Client: The target is a phosphomevalonate dehydratase small subunit-like domain-containing protein, possibly just one domain of it: MIIHGRTLHPGTATGTPIRLTAPLSFWGGTDNQGRIVDAHHPQCGALLTGRILLMESGRGSSSASSVLAEQIRARTAPAAIILSRPDPIIPLGALVAAELYHLNLPVVVARYDELPDDALLHVSATPAGATITV

The starting design is a 65-residue minibinder: NKIEIKVMKLYKKLMRKAFKLIDELRGYLSEERYKQSKKQHLELVLKFLALFYKREEEEEERRNQ

Here is the predicted structure of the unmutated complex.
Amino acid sequence: MIIHGRTLHPGTATGTPIRLTAPLSFWGGTDNQGRIVDAHHPQCGALLTGRILLMESGRGSSSASSVLAEQIRARTAPAAIILSRPDPIIPLGALVAAELYHLNLPVVVARYDELPDDALLHVSATPAGATITV
Amino acid sequence: NKIEIKVMKLYKKLMRKAFKLIDELRGYLSEERYKQSKKQHLELVLKFLALFYKREEEEEERRNQ
């Protein structure tokens, strides 16, 4: 299975998906170990580190972007982030991390509804476009 | 000085890339969200440039006896 998407930040990653069932802000909703810590989130306790995060869009402000950039530096961030709607919060965090720390977390806009929850995903994001392969 | 030159170069690069990103997303953003995103981007860039400046000062101190 191959899903095509739009690249918001280039990079490559491999990992298992984690599909968010409720909105999440990296500011306040996650800790620096890459875990969901919002007690009201249905997936509280889940580890995002190294996963292919599937979510609708980013939540929060520049504080959320800064938390993501710090998680990239600390190697606790998701391996990639797939958004169903474009937003600037997530890719701005990735951009800062790329320029300051030379670490590229791919950020892609794609329809991820058909992706399996129990398979290894391969994300390839280039300026020309992105693919997610099962 | 040399640190200030490095910081200015990084600032220009980050601002250029981030404005390009926000402009590429303009069709998906309301006018209010577009303006907010540019402000949030500036805040983010300034925050991380301050961290970069501090790291460069610490590195220079290590090189100087």

How does it sit on the target?

Consultant: It lays two helices across a largely helical surface. From the first, binder L10, K17 and L21 cover target L100, L95, P91 and L92, while binder K13 and K17 form salt bridges with target E99. From the second, binder L44 and F48 span the target's hydrophobic L92, V96 and L100 and its more polar S65 and S66. All structures and changes in binding discussed here are computed, not measured.

Client: Taking that as the parent, what about swapping K to I at position 13 and E to Q at position 24?

Consultant: This variant scores above the start and becomes the parent. Binder I13 still leans on target E99, though without the salt bridge, and Q24 keeps the backbone hydrogen bond with target R6. Elsewhere, binder R55 gains a salt bridge with target E70, binder F48 and L29 reach target E70 and P88 respectively, and binder E43 loses its hydrogen bond to target S62. The swaps come together, so neither can take the credit alone.

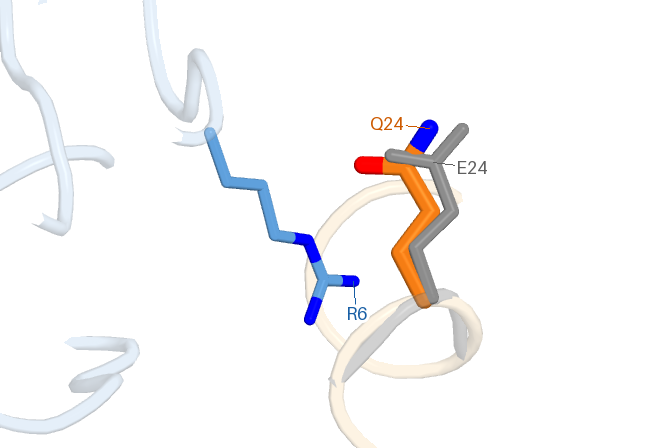
E to Q at position 24 is shown with the old side chain in gray, the new one in orange and target R6 in blue. Only one of the repeated predictions is pictured each time, with dashes for its possible hydrogen bonds; the text follows the consensus of the predictions, so the two can differ.

Client: What does Q to L at position 40 do?

Consultant: It scores below the parent. The glutamine lies against target S61 and S62, whereas leucine keeps only S62, and binder K47 loses its hydrogen bond to target S66. These serines probably suit a polar neighbor better than a purely hydrocarbon one.

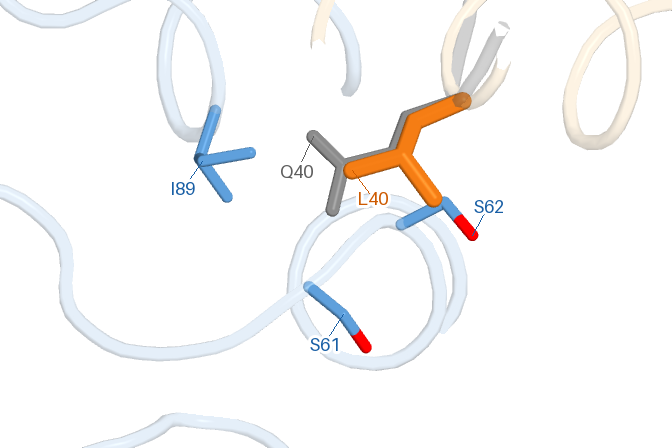
Q to L at position 40 appears with target S61, S62 and I89.

Client: And A to L at position 18?

Consultant: That scores far below the parent. Both side chains only graze target L92 and L95, so the direct contacts don't explain it. However, binder L29, L44 and F48 lose touch with target P88, S65 and E70 respectively, suggesting that extra bulk on the first helix disturbs how both helices settle.

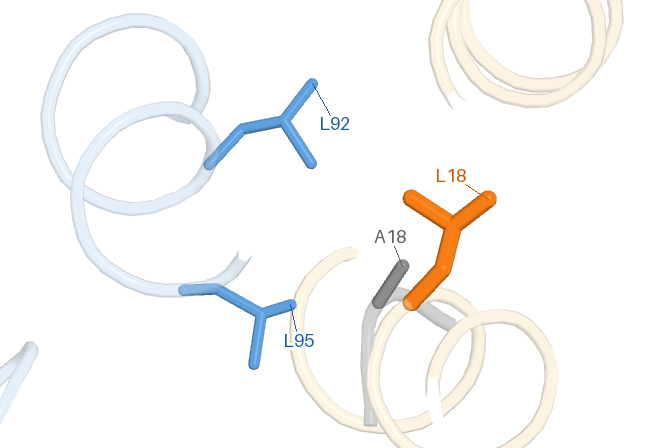
A to L at position 18 is drawn beside target L92 and L95.

Client: How about F to V at position 52?

Consultant: The variant scores below the parent. This second-helix position meets target L100 either way, but binder contacts with target P88 and E70 are lost elsewhere. Valine is smaller and less comfortable in a helix, and either property could contribute.

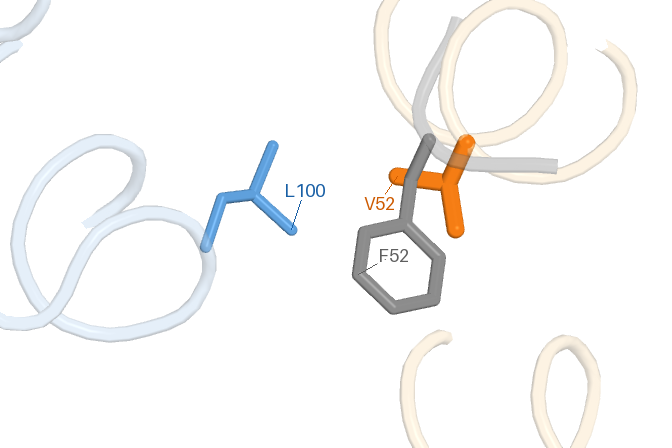
F to V at position 52 is shown next to target L100.

Client: What happens with R to Y at position 55?

Consultant: It scores far below the parent. The arginine forms a salt bridge with target E70, hydrogen bonds to target Y101 and lies against target R73 despite their like charges. With tyrosine, the binder cannot be placed reliably, so there are no new contacts to interpret. A rigid ring may fit poorly where a flexible chain does well, but that is a guess.

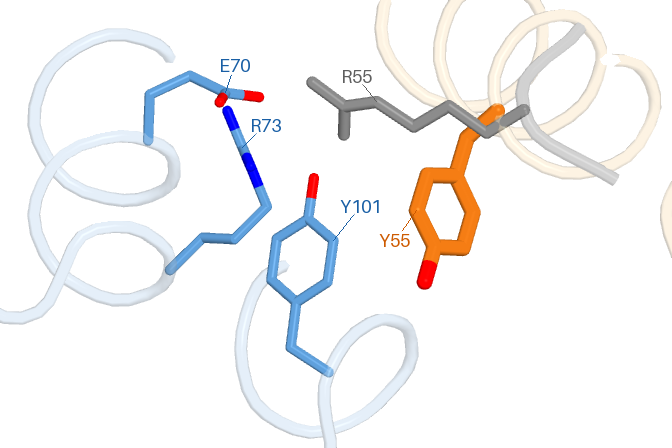
R to Y at position 55 is drawn with target E70, R73 and Y101.

Client: And F to M at position 48?

Consultant: This one scores far above the parent and replaces it. The phenylalanine touches target S66, A69, E70, V96, L100 and Y101. Methionine concentrates on S66, E70 and V96, while binder F52 picks up target Y101. A flexible hydrophobic chain plausibly fits between the target's helices with less strain than a ring, even with a smaller footprint.

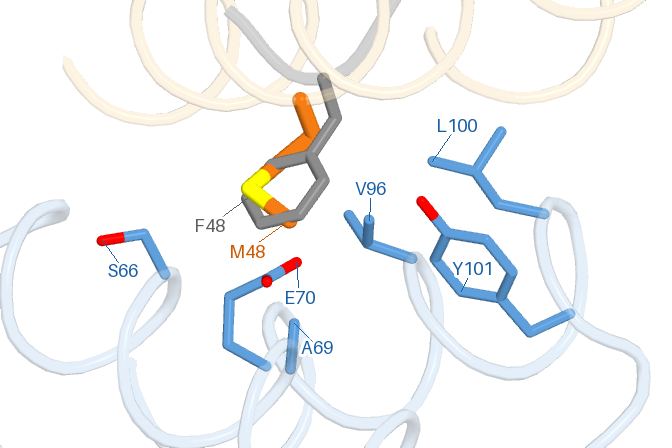
F to M at position 48 appears among target S66, A69, E70, V96, L100 and Y101.

Client: With M48 in place, what about A to G at position 18?

Consultant: It scores above the parent, so G18 is carried forward with I13, Q24 and M48. Like alanine, glycine hardly meets target L92 and L95. Yet binder L10, L14 and L21 gain contacts with target E99, L95 and P88 respectively, while some others lapse, including binder F52 with target Y101. Glycine usually costs helix stability, but here its smallness may let the neighboring leucines settle closer.

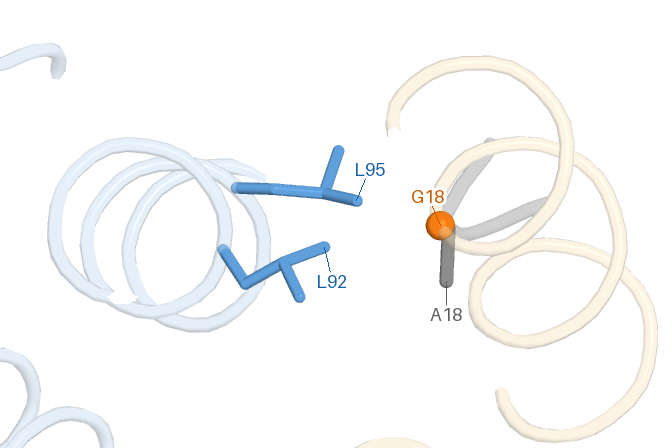
A to G at position 18 is shown with target L92 and L95.

Client: What about K to G at position 17?

Consultant: It scores about level with the parent, which stays. The lysine rests on target L95 and pairs with target E99; glycine loses the salt bridge and only brushes L95. That charge pair apparently adds little to predicted binding.

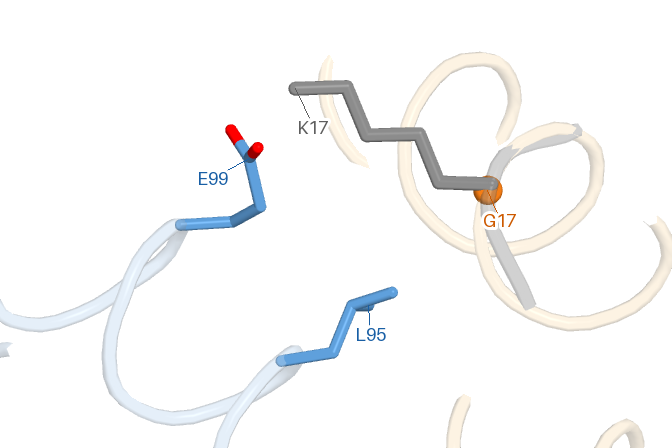
K to G at position 17 is drawn beside target L95 and E99.

Client: Suppose we combine E to D at position 43 with K to H at position 47?

Consultant: There is no clear change, and neither swap is kept. Either acid at position 43 merely skims target S62. Histidine gives up the lysine's hydrogen bond and close contact with target S66. That bond may be worth little because water can satisfy the serine instead.

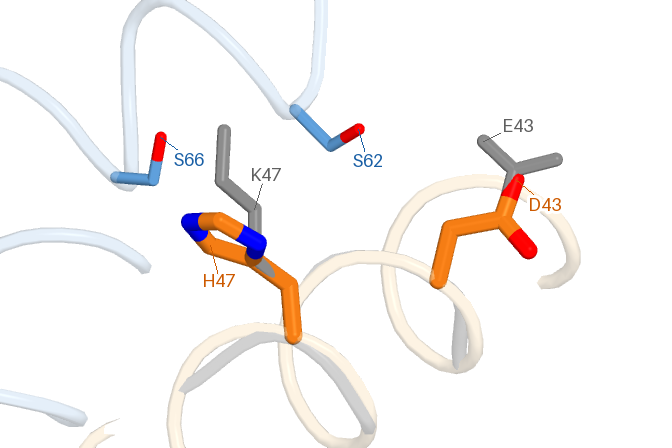
K to H at position 47 and E to D at position 43 appear with target S62 and S66.

Client: And L to F at position 29, in the binder's loop?

Consultant: The two score about the same, so leucine stays. The ring rests against target P88, which leucine scarcely reaches, but binder L21 loses its own contact with that proline. One contact may simply replace the other.

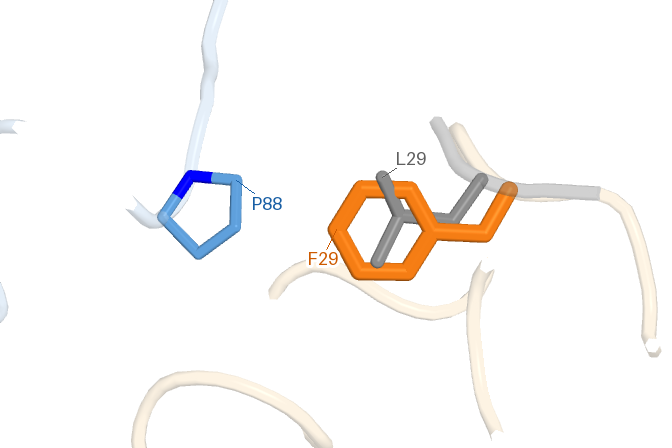
L to F at position 29 is shown beside target P88.

Client: How does K to R at position 17 fare?

Consultant: It roughly ties with the parent and is not adopted. Arginine keeps the contact with target L95 and the salt bridge with target E99. It also lies along E99, while binder L10 loses contact there, which looks like an even trade.

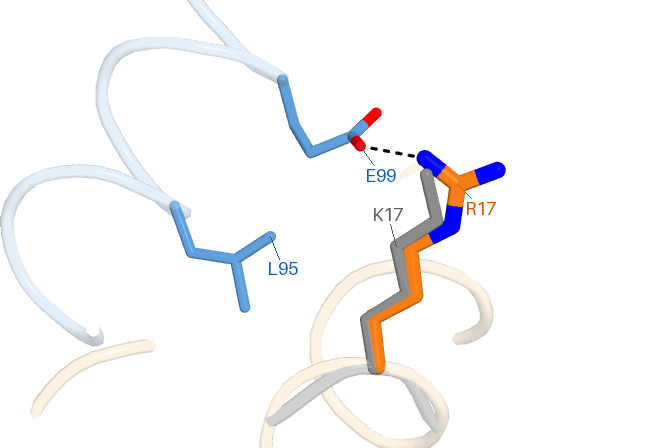
K to R at position 17 is drawn with target L95 and E99.

Client: What about L to S at position 29?

Consultant: That scores on a par with the parent, which remains. Leucine's faint touch on target P88 gives way to no consistent target contact. Binder F52 gains target Y101, while binder L21 and M48 lose target P88 and L100. This loop position seems to carry little of the interface.

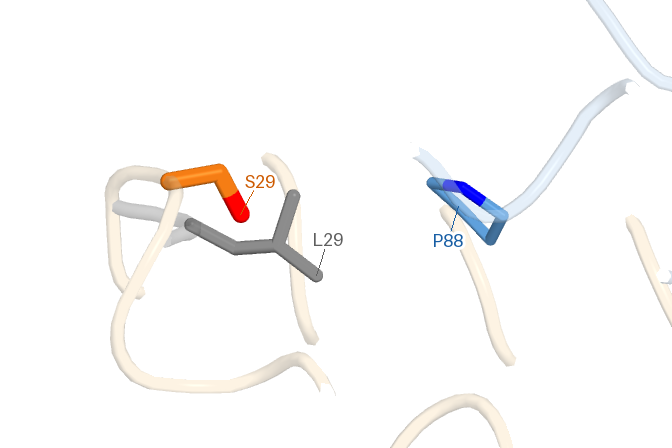
L to S at position 29 appears with target P88.

Client: And R to Q at position 55?

Consultant: It scores about even with the parent, so arginine is retained. Glutamine loses the salt bridge with target E70 but also avoids the like charge of target R73, and it still hydrogen bonds to target Y101. The salt bridge thus looks dispensable in this parent. Tyrosine's result in the earlier parent may owe more to shape than to lost charge.

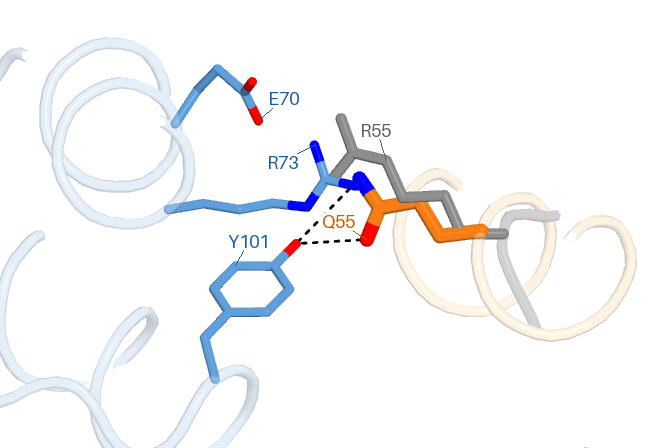
R to Q at position 55 is shown among target E70, R73 and Y101.

Client: What does Q to H at position 40 give?

Consultant: Essentially no change, and the parent stands. Glutamine touches target S61 here, and histidine reaches both S61 and S62. Binder E43 gains a hydrogen bond to target S62, and binder K47 shifts its bond from target S66 to S63. Set beside the leucine variant, this supports a preference for polar side chains at position 40.

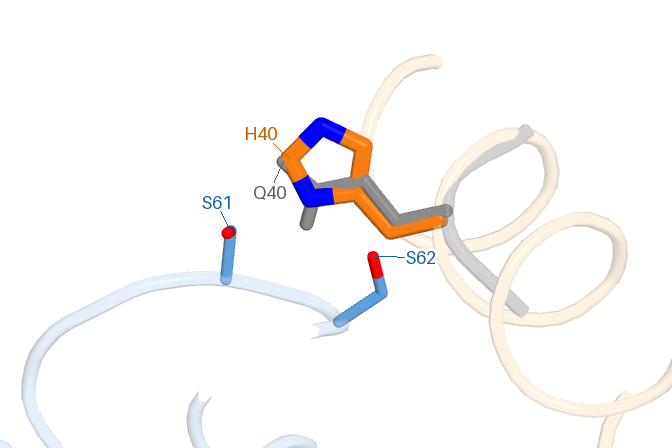
Q to H at position 40 is drawn beside target S61 and S62.

Client: What about K to E at position 17?

Consultant: The variant scores much like the parent and is not kept. Glutamate still lies against target L95 but cannot form the salt bridge with target E99. Since even reversing the charge makes little difference, charge at this position probably matters little.

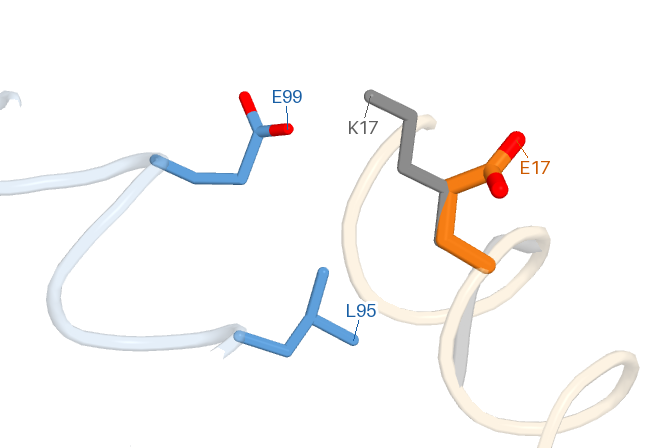
K to E at position 17 appears with target L95 and E99.

Client: And L to W at position 10 together with G to Y at position 18?

Consultant: The pair scores far below the parent. Tryptophan keeps leucine's contact with target L100 but loses E99. Tyrosine presses on target L92, which glycine hardly reaches, while binder L21 and I22 lose their hold on that residue. Crowding at position 18 would fit the results for leucine, alanine and glycine there, but the tryptophan may share the blame.

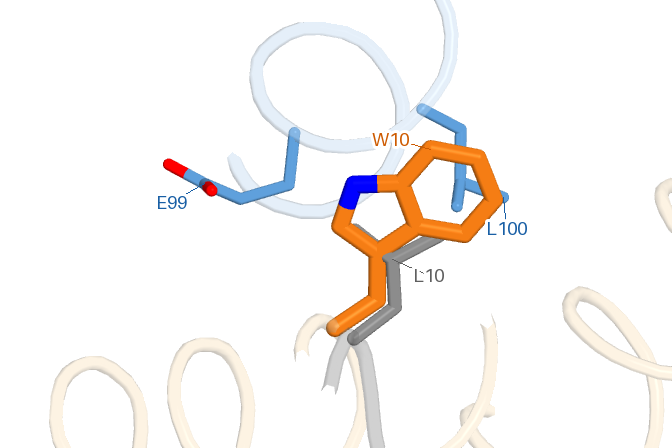
L to W at position 10 is shown with target E99 and L100.

Client: What about L to P at position 14 with K to N at position 17?

Consultant: Together they score below the parent. Binder L14 touches target L95, V96 and E99, whereas proline keeps only E99. Asparagine stays against target L95 without the salt bridge. Proline disrupts helices, and position 17 tolerates quite different residues, so proline is the likelier cause, though no variant isolates it.

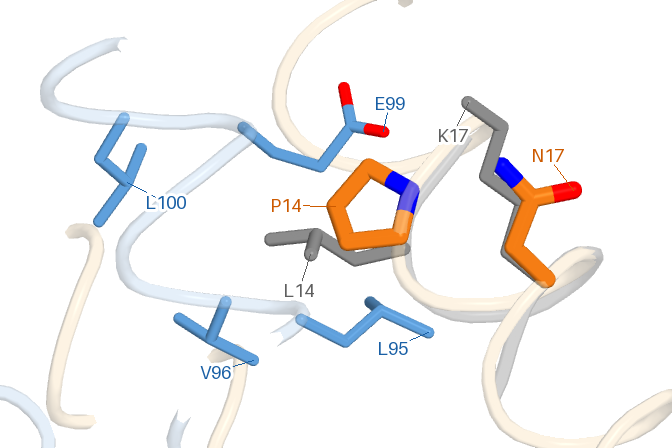
L to P at position 14 and K to N at position 17 are drawn with target L95, V96, E99 and L100.

Client: Which design comes out best overall?

Consultant: The one carrying I13, G18, Q24 and M48. It scores far above the start, and its interface is predicted with confidence: NKIEIKVMKLYKILMRKGFKLIDQLRGYLSEERYKQSKKQHLELVLKMLALFYKREEEEEERRNQ

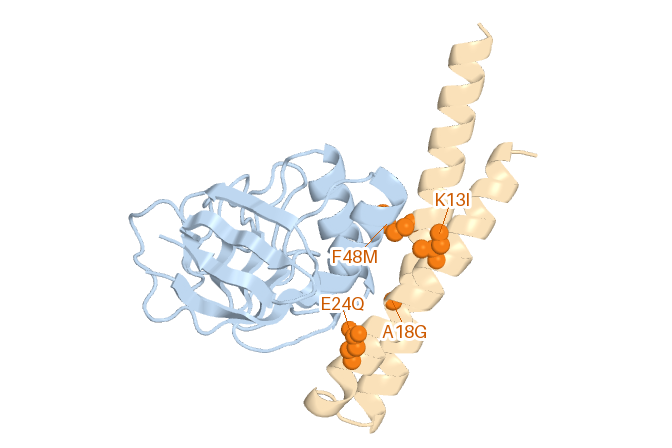
The whole final complex shows the target in pale blue and the binder in pale orange, with side chains that differ from the start as orange spheres.

Client: So what does this target want from a binder?

Consultant: The predictions favor two helices that fit closely over target L92, L95, V96 and L100. Hydrophobic binder residues L10, L14, L21, I22, L44, M48 and F52 carry that modelled interface, although L21, I22 and L44 are never varied. The clearest preferences are flexible methionine over phenylalanine at position 48 and the smallest possible residue at 18, with phenylalanine preferred to valine at 52.

At the edges, they favor polar side chains: glutamine or histidine at 40, by the target's serines, and arginine or glutamine at 55, hydrogen bonding to target Y101. Binder positions 17 and 29 accept varied chemistry. The predictions argue against bulk at 18, leucine at 40, tyrosine at 55 and, probably, proline at 14.